# Mutating a minibinder against a Burkholderiales DUF3168 protein

The target was a DUF3168 domain-containing protein from Burkholderiales.

Target sequence: MSIQNQLFTLLSGGATLAGARIYPLTAPDGVVRPYITYQRIFSNSENVLSGSTNLFNTRMQIDMYALIYFDAISLAAQVDSLMSSWIVQNVSLLSRDFYEDAVKLFRVSVDYSIWH

Starting binder: SNIRRVNIRIRIRDEDGDVIMQKDDYDYTFIIGETVEVVVDVPPAGSAAPDPVDYDGKTITVEIYDADTDELINSNTVTVDPDDEDVEVDVIVN

Co-folded model of the target and the binder:
């Protein structure tokens, strides 16, 4: 099972404010808020440790979208709790808050380094 | 070392060329000459998420902008193949 499928399973089963509304990259039009998206972002320099070993590092960007800022923050806290208790080793690298004018939503974005 | 502060924009266009998603991220730091690799996961078969977007035949564009001037540094566009599970869009920071 891919790391992205394992992440989907963790998040969708975690009873967060997003429920099962967990999507790669973008959500469909009309999706109920709040919801979560995820995508991998990495650079060549970050892949050095993964060589030919059985250990990989994936940088995953997880975005929490909500109509109300507090809901985006609360959802981010729920995701952090799930990631912290996950058997898959990971660490949060950075967190950023946005307001996305195009969709009129708050977005909290957190990058995770995941070892699998 | 030669470092660039950049903003990254991801856009998805449908088969008609209309932008259906844009995501902007701010203040990434890269070394000049480094390749930024954005890996976009397309939905696997059997995903439990309700009504996910179908990416087949859509395009994904990654653009890199100077964080101070908003000048476009570089970009790349990839069309999602129906057989792909992951799409990688590589952009050189120059």
């Amino acid at each position: 099972m891919s790391i992205q499928n394992q992440l989907f399973t963790l998040l969708s089963g975690g009873a967060t404010l997003a429920g099962a509304r967990i999507y790669p990259l973008t959500a469909p039009d009309g999706v109920v808020r709040p919801y979560i998206t995820y995508q991998r972002i990495f650079s060549n320099s970050e892949n050095v440790l993964s060589g030919s070993t059985n250990l990989f590092n994936t940088r995953m960007q997880i975005d929490m979208y909500a109509l109300i800022y507090f809901d985006a923050i609360s959802l981010a806290a729920q995701v952090d709790s799930l990631m912290s208790s996950w058997i898959v080793q990971n660490v949060s690298l950075l967190s950023r808050d946005f307001y996305e004018d195009a969709v009129k939503l708050f977005r909290v974005s957190v990058d995770y380094s995941i070892w699998h | 070392s030669n470092i660039r502060r950049v903003n990254i924009r991801i856009r998805i266009r449908d088969e008609d060329g209309d932008v259906i998603m844009q995501k902007d991220d701010y203040d990434y730091t890269f070394i000049i000459g480094e390749t930024v690799e954005v890996v976009v996961d397309v939905p696997p078969a059997g995903s439990a998420a309700p009504d996910p977007v179908d990416y087949d035949g859509k395009t994904i564009t990654v653009e890199i902008y100077d964080a101070d001037t908003d000048e476009l540094i570089n970009s790349n566009t990839v069309t999602v193949d129906p057989d792909d599970e992951d799409v990688e869009v590589d952009v050189i920071v120059n």

All structures and binding outcomes here were computed, and none was measured.

## 1. Position 37

With asparagine in place of the binder's Glu37, the first candidate was level with the starting design by the score. Both residues packed against target Phe42 and made a backbone hydrogen bond with it. That strand pairing needs no particular side chain, which may explain the tolerance. The mutation was not kept.

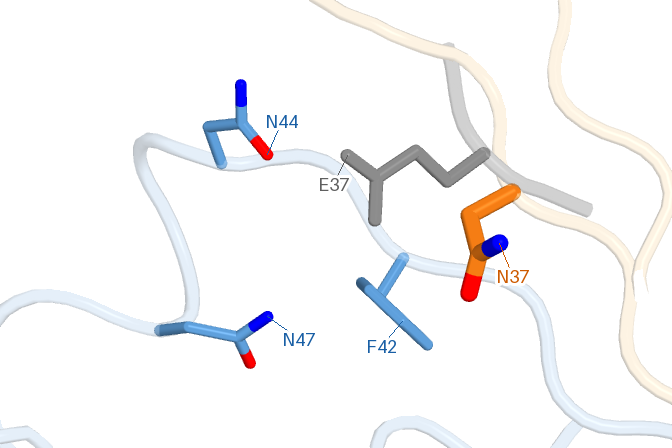
Asparagine (orange) in place of Glu37 (gray), with target Phe42, Asn44 and Asn47 (blue). Only one of the repeated predictions is pictured each time, with dashes for its possible hydrogen bonds; a bond that most other predictions lack is treated as absent in the text.

## 2. Position 25

Threonine in place of Asp25 outperformed the starting design in silico and became the running best. On the binder's second strand, aspartate had hydrogen-bonded to target Gln61 and formed a salt bridge with target Arg107. Threonine hydrogen-bonded to both, so the charge appeared dispensable. Its branched side chain also favors strands, a possible source of the gain.

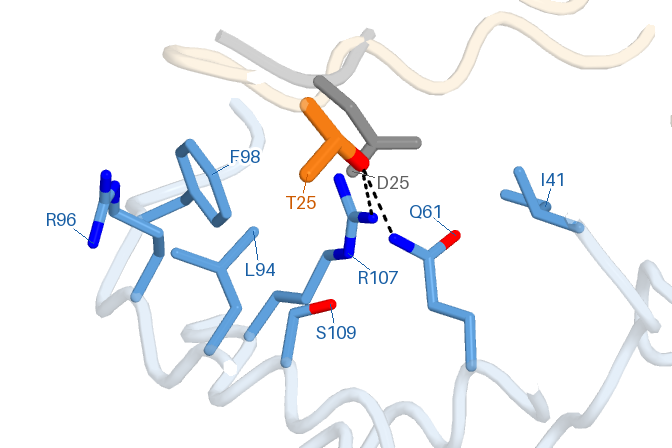
Threonine in place of Asp25, with target residues including Gln61 and Arg107.

## 3. Positions 30, 37 and 50

Histidine in place of Phe30, glycine in place of Glu37 and phenylalanine in place of Pro50 together proved far inferior by the score. The original residues had touched target Ser43, Phe42 and Tyr23, respectively, but the candidate could not be placed reliably on the target. Glycine may have loosened the pairing strand, although any of the mutations could have been responsible.

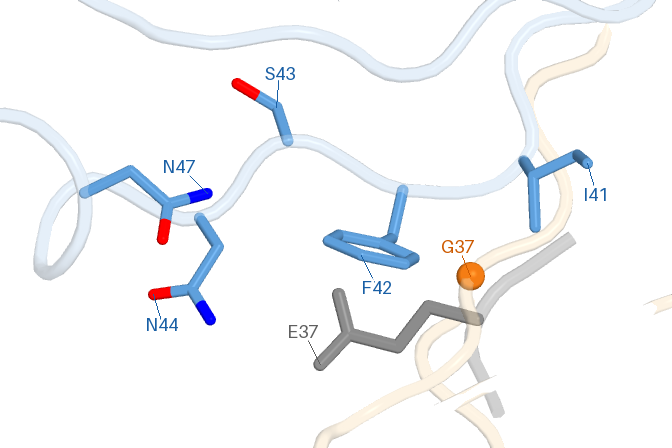
Glycine in place of Glu37, with target residues including Phe42, Ser43 and Asn44.

## 4. Positions 21, 34 and 37

Arginine in place of Met21, aspartate in place of Glu34 and asparagine in place of Glu37 outperformed the running best in silico, and all were carried forward. Arg21 gave up methionine's packing on target Leu25 but formed a salt bridge with target Asp29. On the fourth strand, the shorter Asp34 added hydrogen bonds to target Ser43 and to the backbone of target Asn44 and Ser45, while Asn37 added one to Asn44. Short polar side chains seemed to suit this edge of the target, though asparagine alone had earlier made no difference.

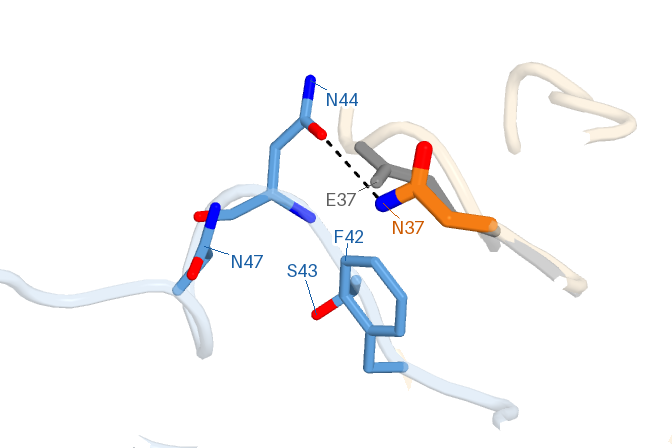
Asparagine in place of Glu37, with target Phe42, Ser43, Asn44 and Asn47.

## 5. Positions 21, 26 and 36

Methionine in place of Arg21, glutamine in place of Tyr26 and threonine in place of Val36 underperformed in silico. Methionine recovered its packing on target Leu25 at the expense of the salt bridge to target Asp29. Gln26 hydrogen-bonded through its backbone to target Arg96 but lost tyrosine's packing on target Phe98, and position 36 lost a marginal contact. The missing charge pair and the missing aromatic contact were both plausible causes.

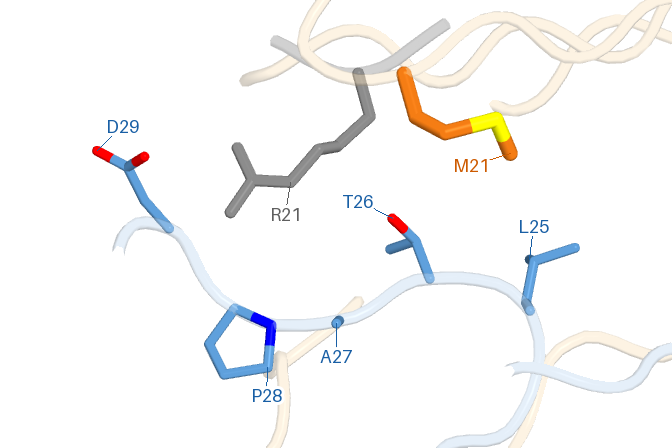
Methionine in place of Arg21, with target residues including Leu25, Thr26 and Asp29.

## 6. Positions 39, 50 and 55

A candidate with alanine in place of Val39, threonine in place of Pro50 and arginine in place of Tyr55 was inferior by the score. Ala39 kept the backbone pairing with target Arg40 but no longer reached target Phe42. In the binder's long loop, Thr50 lost proline's packing on target Tyr23, and Arg55 lost tyrosine's hydrogen bond to the backbone of target Pro24. Each mutation removed a contact, so the cost may have been shared.

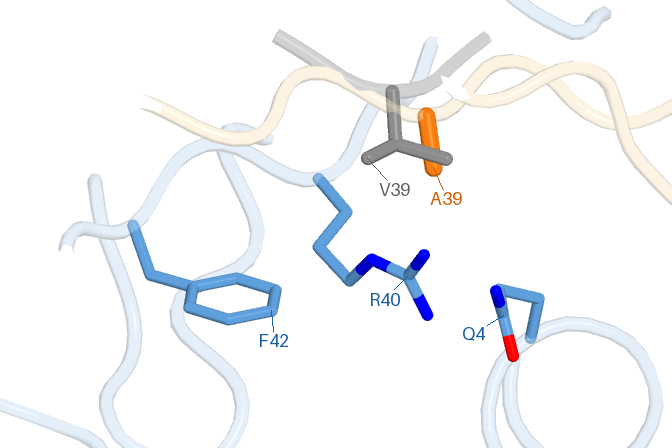
Alanine in place of Val39, with target Gln4, Arg40 and Phe42.

## 7. Positions 12 and 25

Glutamine in place of Ile12 and valine in place of Thr25 made no clear difference in silico and were not adopted. Gln12, on the first strand, lost isoleucine's packing on target Leu25. Val25 exchanged a hydrogen bond to target Gln61 for packing on target Ile41. Unless opposing effects cancelled, compact branched shape may have mattered more at position 25 than the hydroxyl.

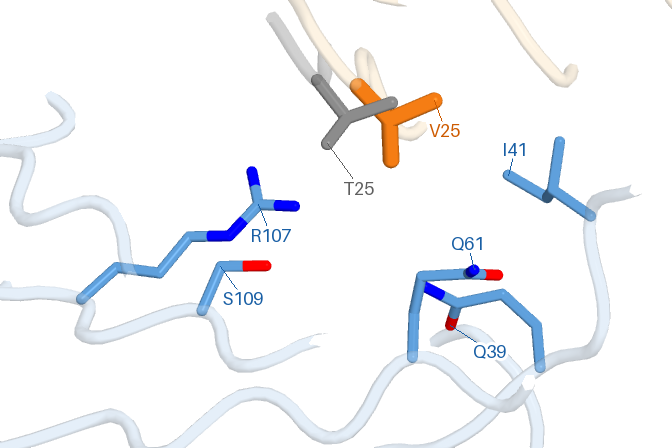
Valine in place of Thr25, with target residues including Ile41 and Gln61.

## 8. Positions 39, 50 and 51

By the score, alanine in place of Val39, tyrosine in place of Pro50 and serine in place of Asp51 were far inferior to the running best. Ala39 again lost target Phe42, Tyr50 preserved packing on target Tyr23, and Ser51 lost only a glancing contact with target Pro28. These local changes seemed small for such a drop; removing proline may also have altered the loop's shape.

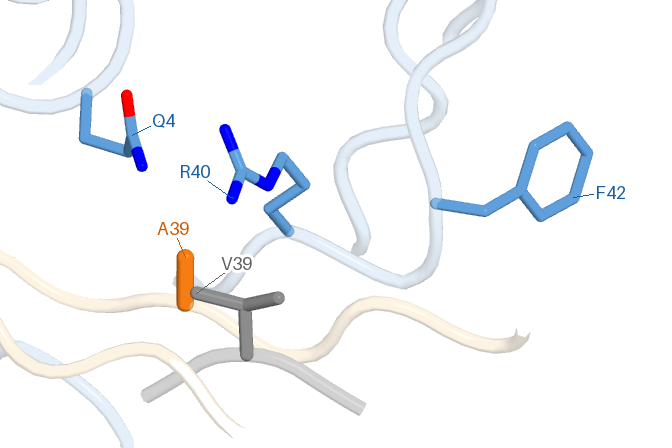
Alanine in place of Val39, with target Gln4, Arg40 and Phe42.

## 9. Positions 30 and 37

Glutamine in place of Phe30 and glutamate in place of Asn37 underperformed by a wide margin in silico. Gln30 still packed on target Ser43, but Glu37 lost the backbone pairing with target Phe42 and the hydrogen bond to target Asn44. The binder's Asp34 lost hydrogen bonds too. Glutamate had paired normally in the starting design, so the disruption may have depended on Gln30 or the mutations adopted since.

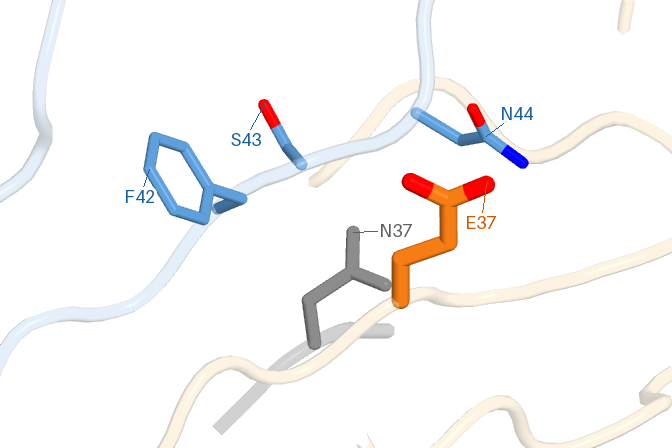
Glutamate in place of Asn37, with target Phe42, Ser43 and Asn44.

## 10. Positions 43 and 48

Asparagine in place of Pro43 and glycine in place of Ala48 roughly matched the running best by the score and were not retained. Asn43 lost proline's packing on target Pro24, but the binder's Pro44 took up that contact, perhaps compensating. Position 48 only grazed target Phe8 with either residue.

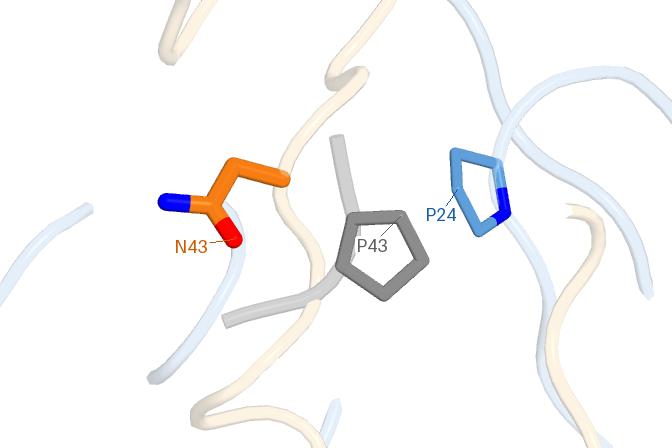
Asparagine in place of Pro43, with target Pro24.

## 11. Positions 25 and 40

Tyrosine in place of Thr25 and aspartate in place of Val40 were far inferior by the score. Tyr25 traded a hydrogen bond to target Gln61 for bonds to target Gln39 and Asp63, both partners of the binder's Lys23. Asp40 remained against target Leu25, setting a charge beside a hydrophobic side chain. Either crowding near Lys23 or the cost of stripping water from aspartate could have contributed.

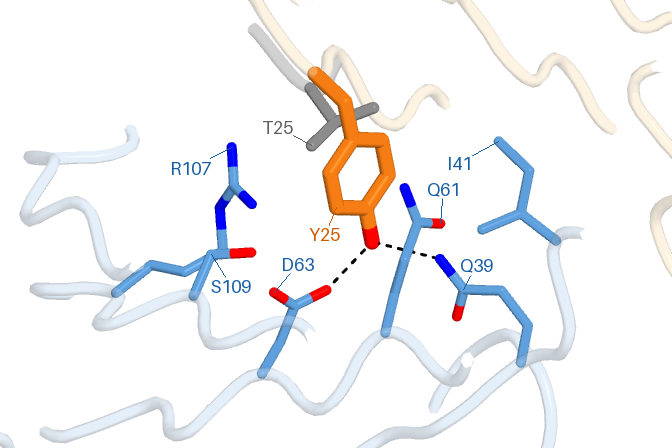
Tyrosine in place of Thr25, with target residues including Gln39, Gln61 and Asp63.

## 12. Positions 23, 28 and 51

Glutamine in place of Lys23, leucine in place of Tyr28 and methionine in place of Asp51 greatly underperformed in silico. No dependable bound arrangement emerged. Lys23 had formed a salt bridge with target Asp63 and hydrogen bonds to target Thr37, Gln39 and the Leu25 backbone, a network that neutral glutamine would struggle to reproduce. However, Tyr28's contacts with target Ile41 and Gln61 were also at stake, while Asp51 had been peripheral.

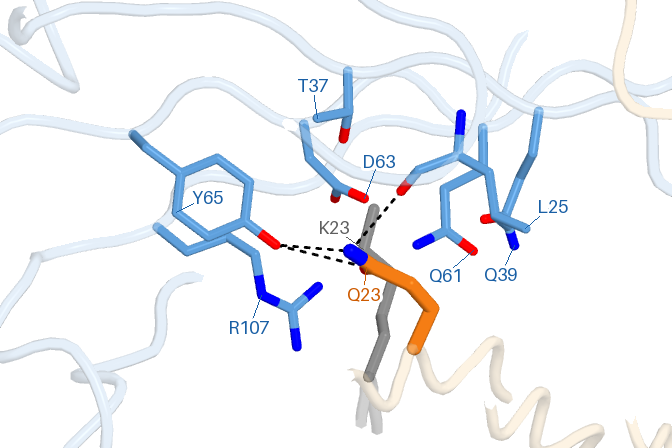
Glutamine in place of Lys23, with target residues including Thr37, Gln39 and Asp63.

## 13. Positions 23 and 41

The candidate with alanine in place of Lys23 and glutamate in place of Asp41 was far inferior by the score. Its position on the target was also uncertain. Alanine could supply none of lysine's polar side-chain contacts, and the longer glutamate may have disturbed the hydrogen bonds Asp41 had made to target Gln4 and Tyr38. Lys23 was the common factor with the previous candidate, suggesting an anchoring role, although it was never mutated alone.

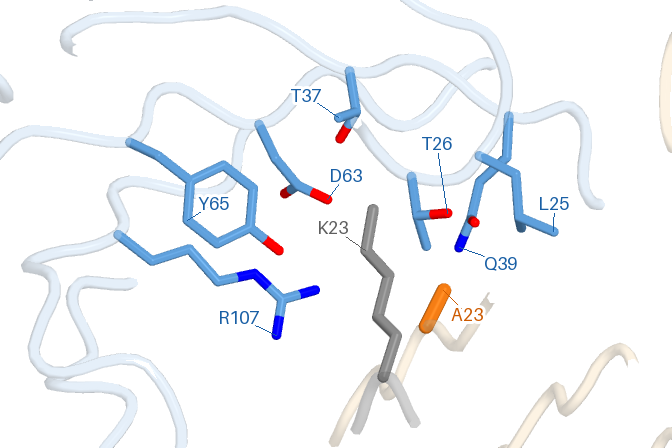
Alanine in place of Lys23, with target residues including Thr37, Gln39 and Asp63.

## 14. Position 28

Valine in place of Tyr28 underperformed sharply in silico. From the third strand, tyrosine had packed on target Ile41 and hydrogen-bonded to target Gln61, whereas valine merely brushed target Arg59 and Arg96. The binder's Asp34 also lost contacts with target Asn44 and Ser45. This single mutation suggested that a small side chain could not span the gap to the target's sheet.

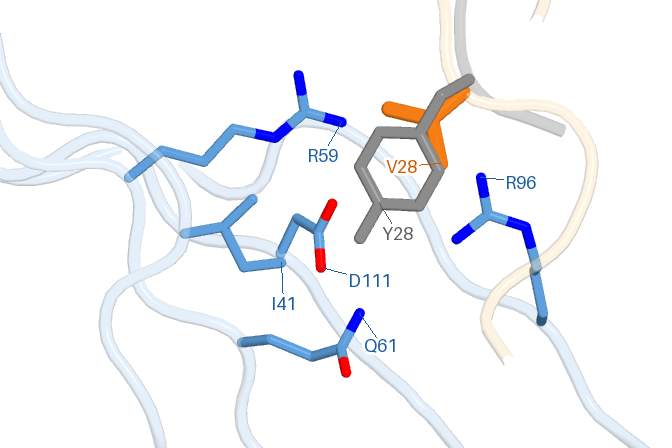
Valine in place of Tyr28, with target residues including Ile41, Arg59, Gln61 and Arg96.

## 15. Positions 24 and 51

Tyrosine in place of Asp24 and glutamate in place of Asp51 were superior by the score, giving a new running best. Position 24 kept its backbone hydrogen bond to target Arg107, and Glu51 only skimmed target Tyr23 and Pro28. Elsewhere, the binder's Thr25 and Asp27 gained contacts with target Arg96, and its Asp41 exchanged contacts with target Tyr38 for a salt bridge to target Arg40. The new side chains' own contacts did not explain the gain; tyrosine may have helped indirectly by favoring a strand.

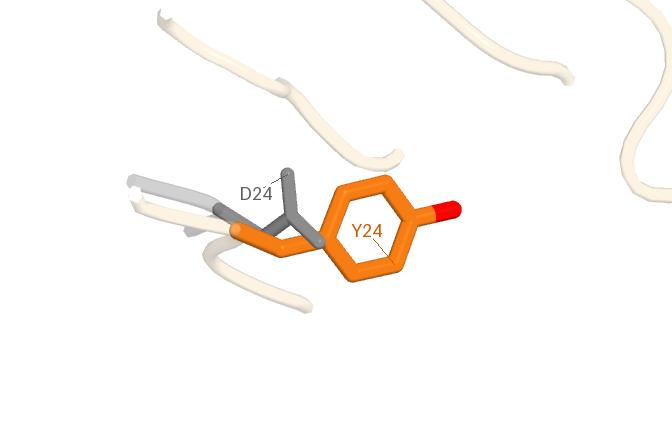
Tyrosine in place of Asp24, with no target residue near enough to be drawn.

## 16. Position 50

On its own, valine in place of Pro50 was inferior by the score. Proline had packed on target Pro28 and Val31 and hydrogen-bonded through its backbone to target Tyr23; valine only packed on Tyr23. Proline's ring probably held the loop in a fitting shape, consistent with the earlier candidates that lacked it.

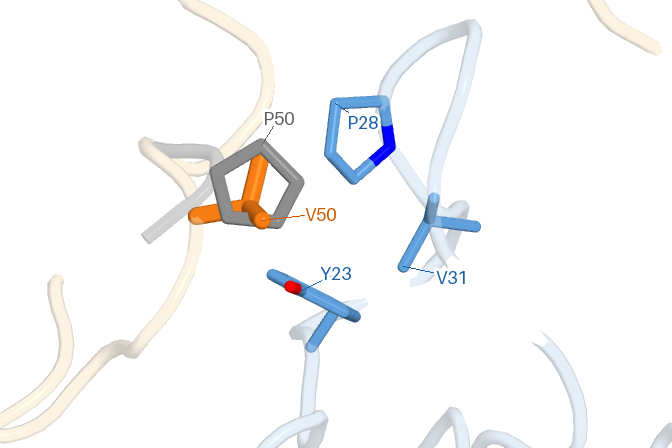
Valine in place of Pro50, with target Tyr23, Pro28 and Val31.

## 17. Positions 36 and 47

Serine in place of Val36 and phenylalanine in place of Ser47 heavily underperformed in silico. Ser36 lost valine's light contacts with target Ile41, Phe42 and Ser43, while Phe47, like serine, scarcely met target Phe8. The binder's Asp34 lost hydrogen bonds to target Ser43 and Asn44. Val36 may have supported the pairing strand, but the direct contacts left the size of the drop unexplained.

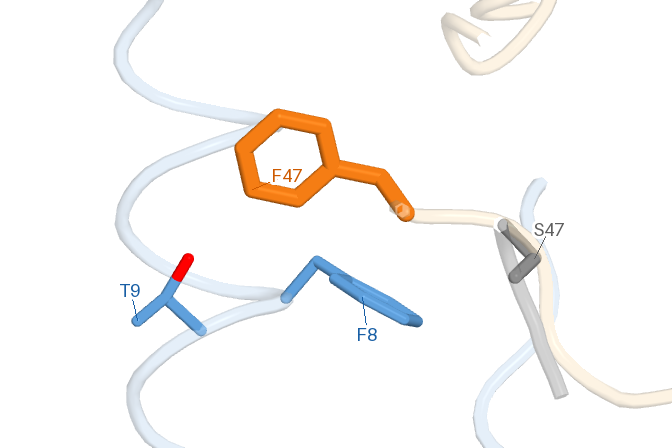
Phenylalanine in place of Ser47, with target Phe8 and Thr9.

## 18. Positions 28 and 44

Phenylalanine in place of Tyr28 and serine in place of Pro44 were about even with the running best by the score and were not kept. Phe28 lost the hydrogen bond to target Gln61 but still packed on target Ile41, with target Arg59 replacing Arg96 as a partner. Ser44 lost proline's packing on target Asn5 and Phe8. Set beside the valine result, this suggested that the ring at position 28 mattered more than its hydroxyl.

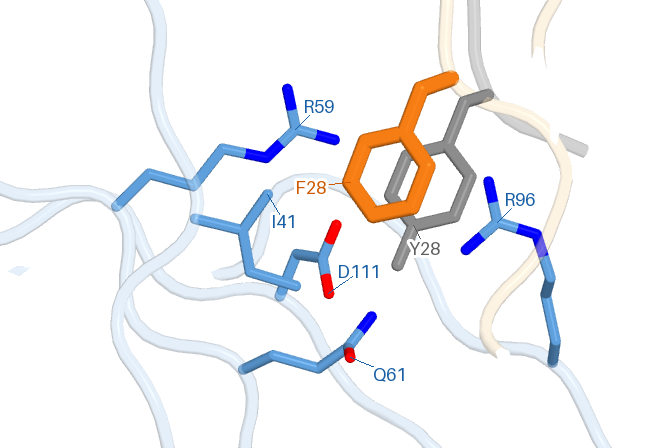
Phenylalanine in place of Tyr28, with target residues including Ile41, Arg59 and Gln61.

## What the target favors in a binder

Candidate 15 was the best overall, far superior to the start by the score and with a confidently predicted interface. It carried the mutations to Arg21, Tyr24, Thr25, Asp34, Asn37 and Glu51.

Final binder: SNIRRVNIRIRIRDEDGDVIRQKYTYDYTFIIGDTVNVVVDVPPAGSAAPEPVDYDGKTITVEIYDADTDELINSNTVTVDPDDEDVEVDVIVN

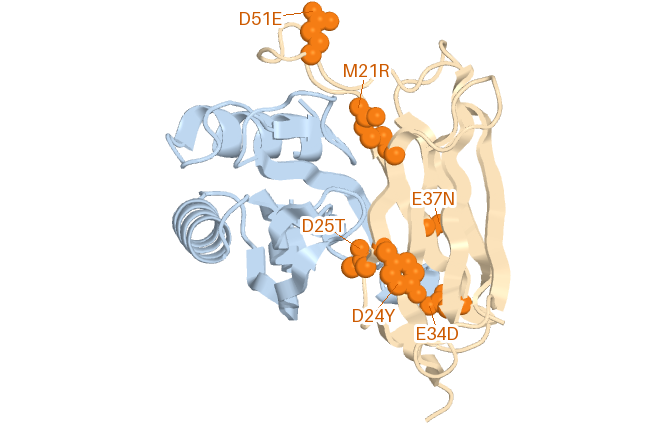
The final complex, with the target pale blue, the binder pale orange and the side chains changed from the start as orange spheres.

The predictions favor a binder strand paired along target Arg40 to Asn44, with short polar residues at binder positions 34 and 37 and valines at 36, 39 and 40. On the second strand, they favor Lys23 facing target Asp63, Arg21 near target Asp29, and a compact branched residue at 25. Much of this rests on combined mutations. Single mutations give firmer support for threonine over aspartate at 25, a large ring at 28 against target Ile41, and proline at 50 beside target Tyr23.

The predictions argue against shrinking binder position 28 or replacing Pro50. More tentatively, they disfavor losing Lys23 or Phe30, or placing bulk at 25, glycine at 37 or a charge at 40 against target Leu25. Binder positions 12, 43, 44 and 48 appeared more forgiving.